Scientist: Which surface of the target, a STAS domain-containing protein from Bdellovibrio, does this nanobody cover?

The target sequence is MSVKVDHVILKDQNLARVSLAGLLENDEKALTELAIPAALDLHLHLEQLRGINSLGVRAFVNWSSKLKNPKIMIHDAPKAFVDQINMVDGFLPPQTRMRSFFVPYYSEATGEETQVQFTIGINFYLYEGQWKFSFPEVHDSRGNLMSVDIQPERYFRFLNKMK

The starting nanobody is QVQLVESGGGSVQAGGSLRLSCAASGYIDYIYNMAWFRQAPGKGDERVAVILLDDGRTNYADSVKGRFTISQDNAKNTVYLQMNSLKPEDTALYYCASNEVFVAGNSIYNWGQGTQVTVSS

In silico complex, binder last:
């Protein structure tokens, strides 16, 4: 099932909000047909994006590489999207900033999974040249402490330009 | 480039109040968060409070919850820290900071020079 793309122009805030939902596949046309004025700030809301396959990566890069919006802000990027930011040079234009993304947590006891929002200034921030992280404690339905389901050095690589 | 300037520090007796201000100038359109930090002699720095400028959400260190309030005045590009029920352990250099986090590296940390708060018993 192809990605669902919605947008709204918030004229009083000088921005356009674009939301992606579902699985991003060979969907370049849906992206390029968006009527987003280049003069506006662009906010991508990704909380409903479930995945991206290899055709989706190509489609997204073909679209995103042409964006001229003065500011691009990422909201609630899921792991599948964060992985592409880390793996693909030029996945997003250089004016793109990260406001929030999800970190998956996992319970070894129950197998439960949950997505935890990490937000700039609360869960991650730069202090004296070093990144600081605040990892919330999360418990599964039976009260067991859940663990992060990512390798921090790899998942947060985009913050540090690490190889 | 963003400049951050703190004001409102001073000396106060325990139990008193102070209000700090952090005024932002320059290329401020790219500032989405503001935080207050404090540094006491011989201790590590502590992030005291943070506000997200786009939705107003706040977060506080446990040491100041219920006593300190961070707020913003968008018309003046200014963030405030209202500090009530001050204690001697609140004595520190207080400074504001902001981050810009880029997906392709070279994130930016802006900070001011600070304003001294001294709380006497």
């Amino acid at each position: 099932m192809s990605v669902k793309v919605d947008h709204v122009i918030l004229k009083d805030q000088n921005l356009a909000r674009v939301s992606l939902a579902g699985l991003l596949e060979n969907d370049e046309k849906a992206l390029t047909e968006l009527a987003i004025p280049a003069a506006l700030d662009l906010h991508l809301h990704l909380e409903q994006l479930r995945g991206i396959n290899s055709l989706g990566v190509r489609a997204f890069v073909n679209w995103s590489s042409k964006l001229k919006n003065p500011k691009i802000m990422i909201h609630d990027a899921p792991k599948a999207f964060v992985d592409q930011i880390n793996m693909v040079d030029g996945f997003l234009p250089p004016q793109t900033r990260m406001r929030s993304f999800f970190v998956p947590y996992y319970s070894e006891a129950t197998g439960e999974e949950t997505q935890v929002q990490f937000t700039i200034g609360i869960n991650f921030y730069l202090y004296e040249g070093q990144w600081k992280f605040s990892f919330p404690e999360v418990h599964d339905s039976r009260g067991n402490l859940m663990s992060v389901d990512i390798q921090p050095e790899r998942y947060f690589r985009f913050l540090n330009k690490m190889k | 480039q963003v400049q951050l300037v703190e004001s409102g520090g001073g000396s106060v007796q325990a139990g008193g109040s102070l209000r700090l201000s952090c005024a932002a100038s320059g290329y401020i359109d790219y500032i989405y968060n503001m935080a207050w930090f404090r540094q006491a002699p011989g201790k590590g720095d502590e992030r005291v409070a943070v506000i997200l400028l786009d939705d107003g959400r706040t977060n506080y260190a446990d040491s100041v919850k219920g006593r300190f309030t961070i707020s913003q005045d968008n018309a003046k590009n200014t963030v405030y820290l209202q500090m009530n029920s001050l204690k001697p352990e609140d004595t520190a250099l207080y400074y504001c900071a902001s981050n810009e986090v880029f997906v392709a590296g070279n994130s930016i940390y802006n900070w001011g020079q600070g304003t001294q708060v001294t709380v006497s018993s």

Colleague: It covers strands and loops bearing basic target residues K71, R97 and R99, and hydrophobic or aromatic ones such as M73, I120, I122, Y125 and Y127. Numbering is sequential along each chain, without an antibody scheme. All structures and binding effects here are computed, so they are presumably sensible estimates, but none is a measurement.

Scientist: With the start as the current lead, what does N33H/F102A do?

Colleague: Predicted affinity decreases sharply. N33 in CDR1 only grazes target I120, while F102 in CDR3 rests against target R97. Losing that ring may matter, but the mutant cannot be placed reliably, and neither substitution is isolated.

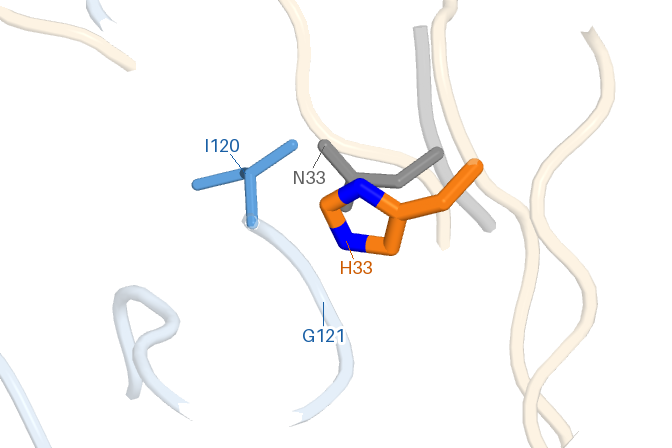
N33H is shown near target I120 and G121, with the old side chain gray, the new one orange and target residues blue. In every panel, a dashed line is a polar contact in that particular model; the description keeps to bonds found in a majority of the models.

Scientist: What about D54L/Y109K?

Colleague: The modelled interaction gets much weaker. D54 in CDR2 forms a salt bridge with target R99, and Y109 in CDR3 lies against target L126 and Y127. The new contacts are uncertain, but leucine cannot form that bridge.

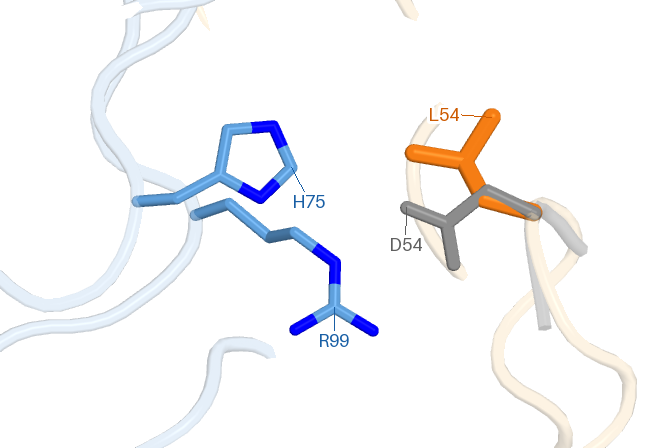
D54L is overlaid on the earlier pose, beside target H75 and R99.

Scientist: And D54V/D55S?

Colleague: This is predicted to destabilize the complex greatly. Both aspartates pair with target R99. No dependable pose emerges, but removing them plausibly leaves the binder's nearby R57 facing that positive charge uncompensated.

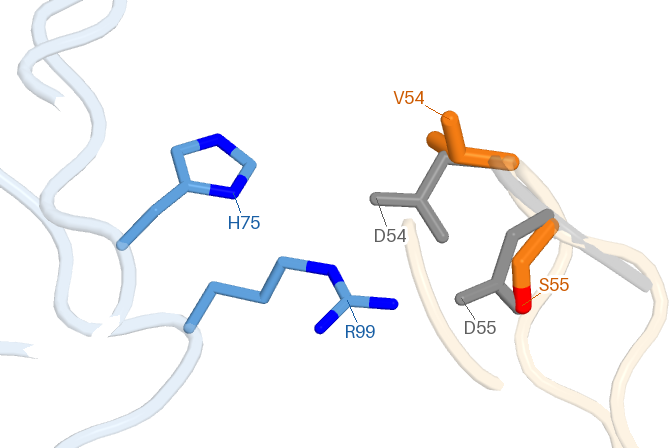
D54V/D55S is overlaid on the earlier pose, near target H75 and R99.

Scientist: How does V101N/Y109W fare?

Colleague: Predicted affinity falls steeply. V101 in CDR3 nestles among target I120, F124 and W131, where polar asparagine may fit poorly. Tryptophan also enlarges the ring beside target L126, and the mutant's placement is unresolved.

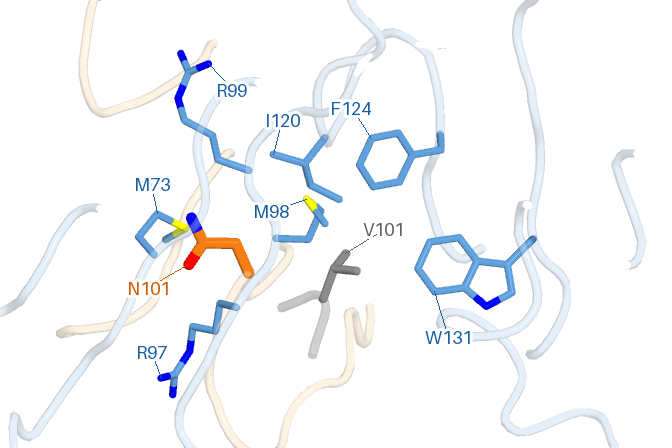
V101N is overlaid on the earlier pose, with target M98, I120, F124 and W131.

Scientist: What happens with Y32F/V50Y?

Colleague: The modelled interaction becomes far weaker. Y32 in CDR1 loses the hydroxyl available for its hydrogen bond to target K71. V50 in CDR2 sits against target G121, where tyrosine may be too bulky, though no trustworthy pose confirms this.

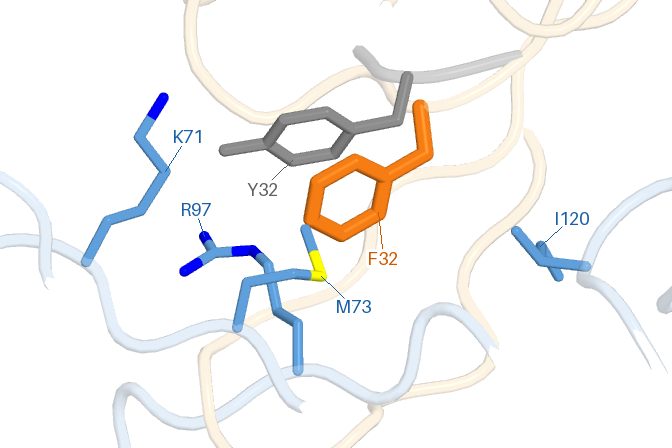
Y32F is overlaid on the earlier pose, near target K71, M73, R97 and I120.

Scientist: And N99F/V101L?

Colleague: Predicted affinity increases greatly, making this the current lead. N99 in CDR3 touches target I120, Y125 and L126, hydrogen bonding to the last one's backbone; F99 keeps only I120. L101 trades valine's hydrophobic cluster and backbone bond to target M98 for target M73 and R97.

The pose shifts: binder D29 and Y30 lose contacts around target K71, while Y32 gains target R99 and I120. The larger nonpolar side chains may favor this new seating, but their contributions cannot be separated.

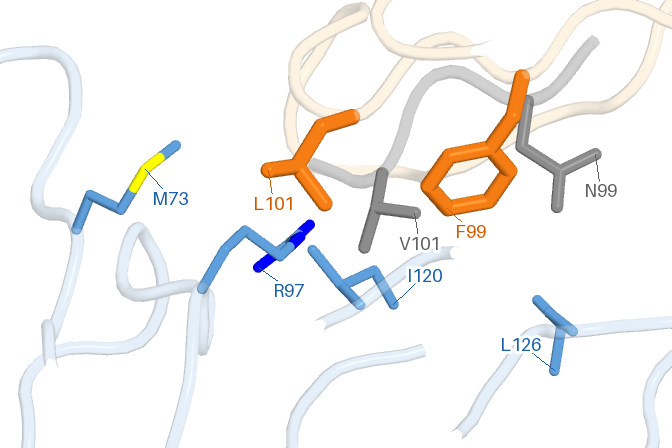
N99F/V101L is shown with the old binder overlaid on the new pose, near target M73, R97, I120 and L126.

Scientist: What does N106G/I108A do on that background?

Colleague: It is predicted to stabilize the complex, and is carried forward. In CDR3, N106 only brushes target R97 and K163, while I108 and both replacements make no lasting contact. Some contacts elsewhere disappear, including framework F37 against target Y125, so the contacts don't explain the gain.

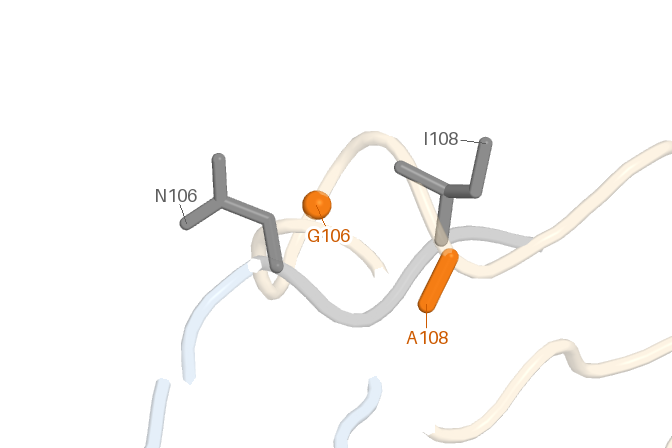
N106G/I108A is shown with the old binder overlaid on the new pose.

Scientist: How about Y32V/A104W?

Colleague: The modelled interaction weakens greatly. Y32 hydrogen bonds to target R99 and lies against it and I120, whereas valine scarcely reaches I120. In CDR3, A104 skims target K163 and tryptophan finds no steady partner. Binder Y109 also loses its hydrogen bond to the target L126 backbone.

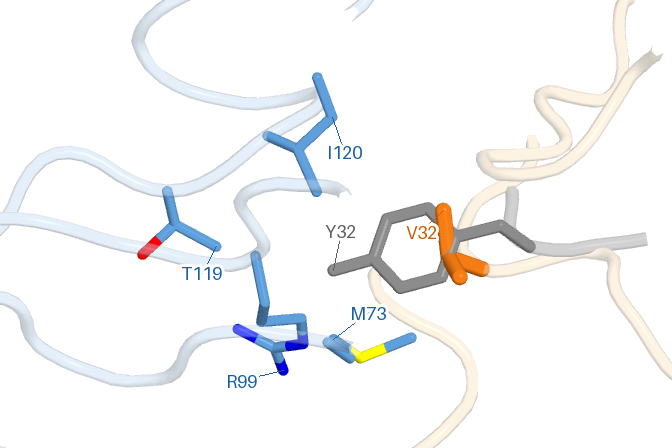
Y32V is shown with target M73, R99, T119 and I120.

Scientist: And D54E/F102L?

Colleague: Predicted affinity drops sharply. In the current lead, F102 spans target K71, I72, M73 and R97, a surface leucine may cover poorly. Glutamate keeps the charge facing target R99 but adds length. Without a reliable pose, either could be responsible.

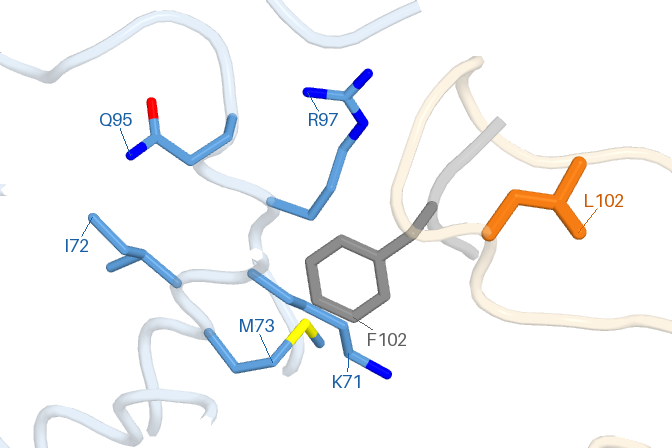
F102L is shown with target K71, I72, M73, Q95 and R97.

Scientist: What comes of R57Y/V103A?

Colleague: It is predicted to destabilize the complex severely. R57 in CDR2 hydrogen bonds to target Q117 and T119, while V103 in CDR3 hardly meets target R97. The new arrangement is unclear, but arginine's bonds may outweigh its repulsion from target R99.

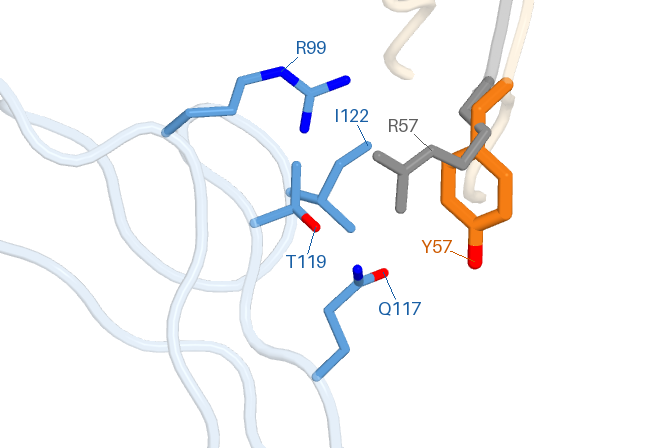
R57Y is shown with target R99, Q117, T119 and I122.

Scientist: And R57H/G105M?

Colleague: The modelled interaction gets far weaker, with no convincing placement. Histidine probably lacks arginine's reach toward target Q117 and T119. Methionine also adds bulk where G105 in CDR3 lightly touches target L126 and K163.

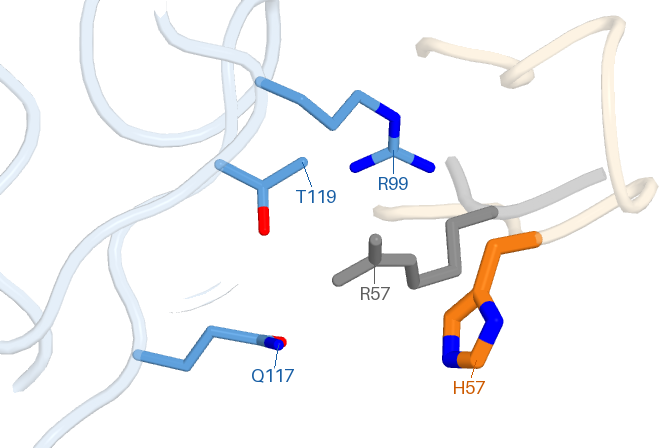
R57H is shown with target R99, Q117 and T119.

Scientist: What about Y32F/Y109W?

Colleague: There is a large decrease in predicted affinity. F32 still lies against target R99 and I120 but loses the hydrogen bond. W109 keeps the bond to the target L126 backbone but loses the packing there. Either loss may contribute.

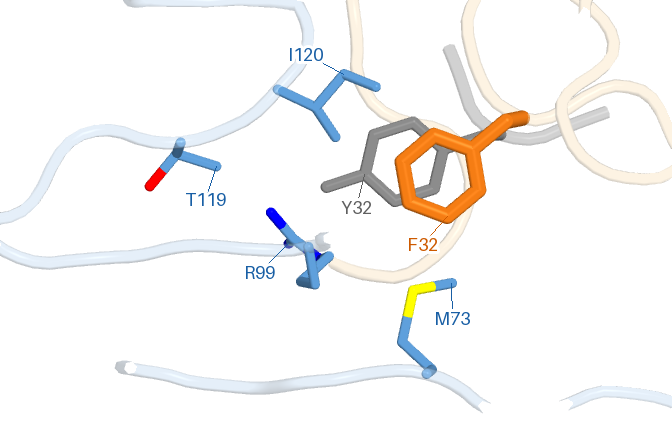
Y32F is shown with target M73, R99, T119 and I120.

Scientist: How does Y32N/Y109M compare?

Colleague: Predicted affinity is essentially unchanged, so the current lead stays. Both tyrosines' hydrogen bonds go, leaving N32 grazing target R99 and I120, and M109 grazing target L126. Binder F99 gains contact with that leucine, perhaps compensating. Neither tyrosine appears indispensable.

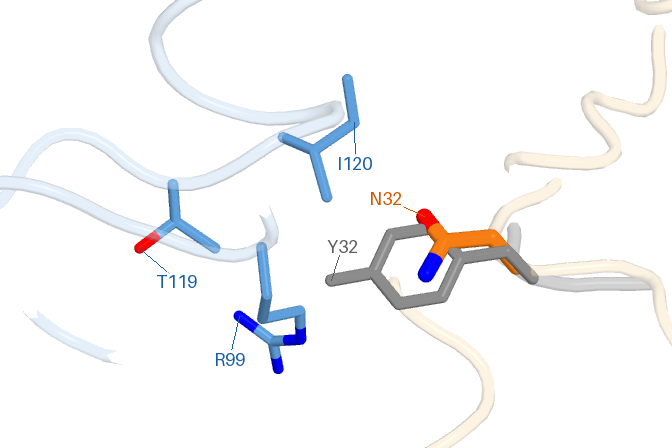
Y32N is shown with target R99, T119 and I120.

Scientist: And R57T/N59W?

Colleague: The modelled interaction gets weaker. Threonine gives up arginine's bonds to target Q117 and T119, while W59 in CDR2 rests on target I122, as asparagine does. Framework R47 gains contacts with that isoleucine, apparently too little to compensate.

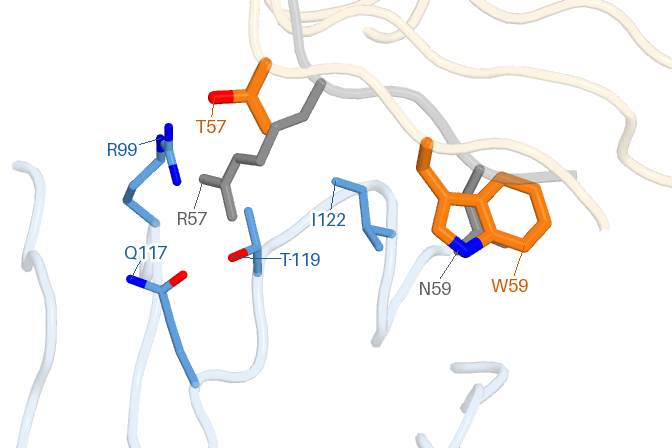
R57T/N59W is shown with target R99, Q117, T119 and I122.

Scientist: What does Y30R/F102L do?

Colleague: Predicted affinity decreases greatly. Y30 in CDR1 leans on target K71, which might repel arginine, and leucine again removes the ring against target K71, I72, M73 and R97. The mutant's own contacts are uncertain.

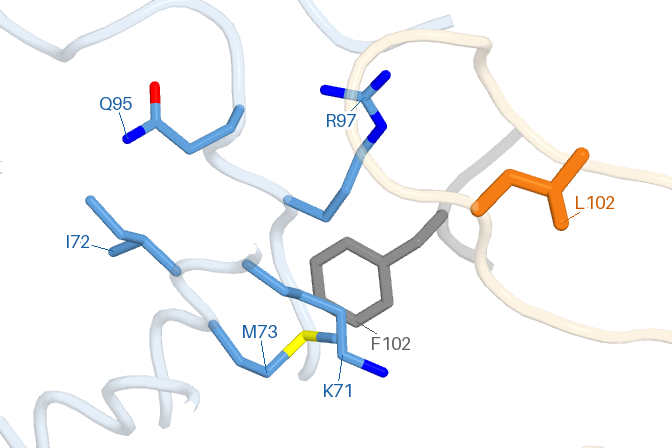
F102L is shown beside target K71, I72, M73, Q95 and R97.

Scientist: And Y32F/D54N?

Colleague: This pair is predicted to destabilize the complex heavily. It removes a hydroxyl and a negative charge, both directed at target R99. That is a plausible cause, though no settled pose supports it.

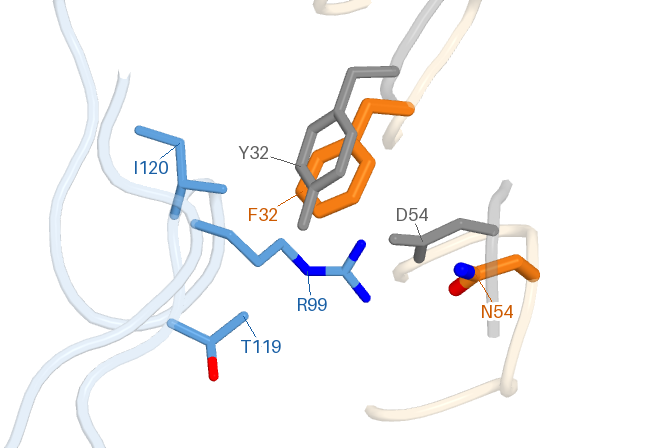
Y32F/D54N is shown with target R99, T119 and I120.

Scientist: What happens with Y32D/V103S?

Colleague: The modelled interaction gets stronger, and this mutant becomes the current lead. Y32's contacts with target R99 and I120 go, as does V103's light touch on target R97, and neither replacement holds a steady contact. Elsewhere, binder F37 meets target Y125, V50 meets target G121, and N59 bonds to the target I122 backbone, while binder L52 and Y109 each lose a contact. The benefit may be indirect, or aspartate may suit the basic surroundings.

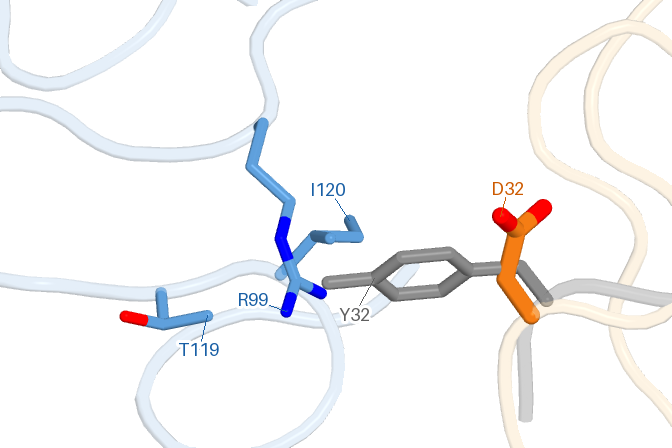
Y32D is shown with target R99, T119 and I120.

Scientist: Which design is best overall?

Colleague: The one carrying Y32D/N99F/V101L/V103S/N106G/I108A, with a confidently modelled interface and predicted affinity far above the start.

Its sequence is QVQLVESGGGSVQAGGSLRLSCAASGYIDYIDNMAWFRQAPGKGDERVAVILLDDGRTNYADSVKGRFTISQDNAKNTVYLQMNSLKPEDTALYYCASFELFSAGGSAYNWGQGTQVTVSS

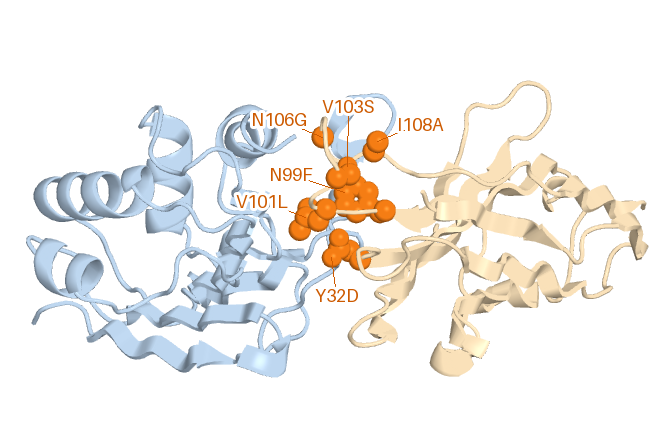
The whole final complex shows the target pale blue, the binder pale orange and side chains that differ from the start as orange spheres.

Scientist: So what does this target want from a binder?

Colleague: The predictions favor large nonpolar side chains in CDR3: F99 on target I120, L101 on target R97 and I120, and aromatic F102 across target K71, I72, M73 and R97. In CDR2, they favor aspartates at 54 and 55 for target R99, and arginine at 57 for target Q117 and T119. Binder V50, L52 and N59 cover target G121 and I122. Framework F37, D45, R47 and W111 cover target Y125 and Y127, though no substitution tests them.

Small side chains suit binder positions 103, 106 and 108, and position 32 can carry aspartate without direct contact. Since all substitutions come in pairs, advice on single positions is inferred, but the predictions argue against removing the CDR2 acids, replacing R57, losing the F102 ring, or putting phenylalanine at 32 or tryptophan at 109.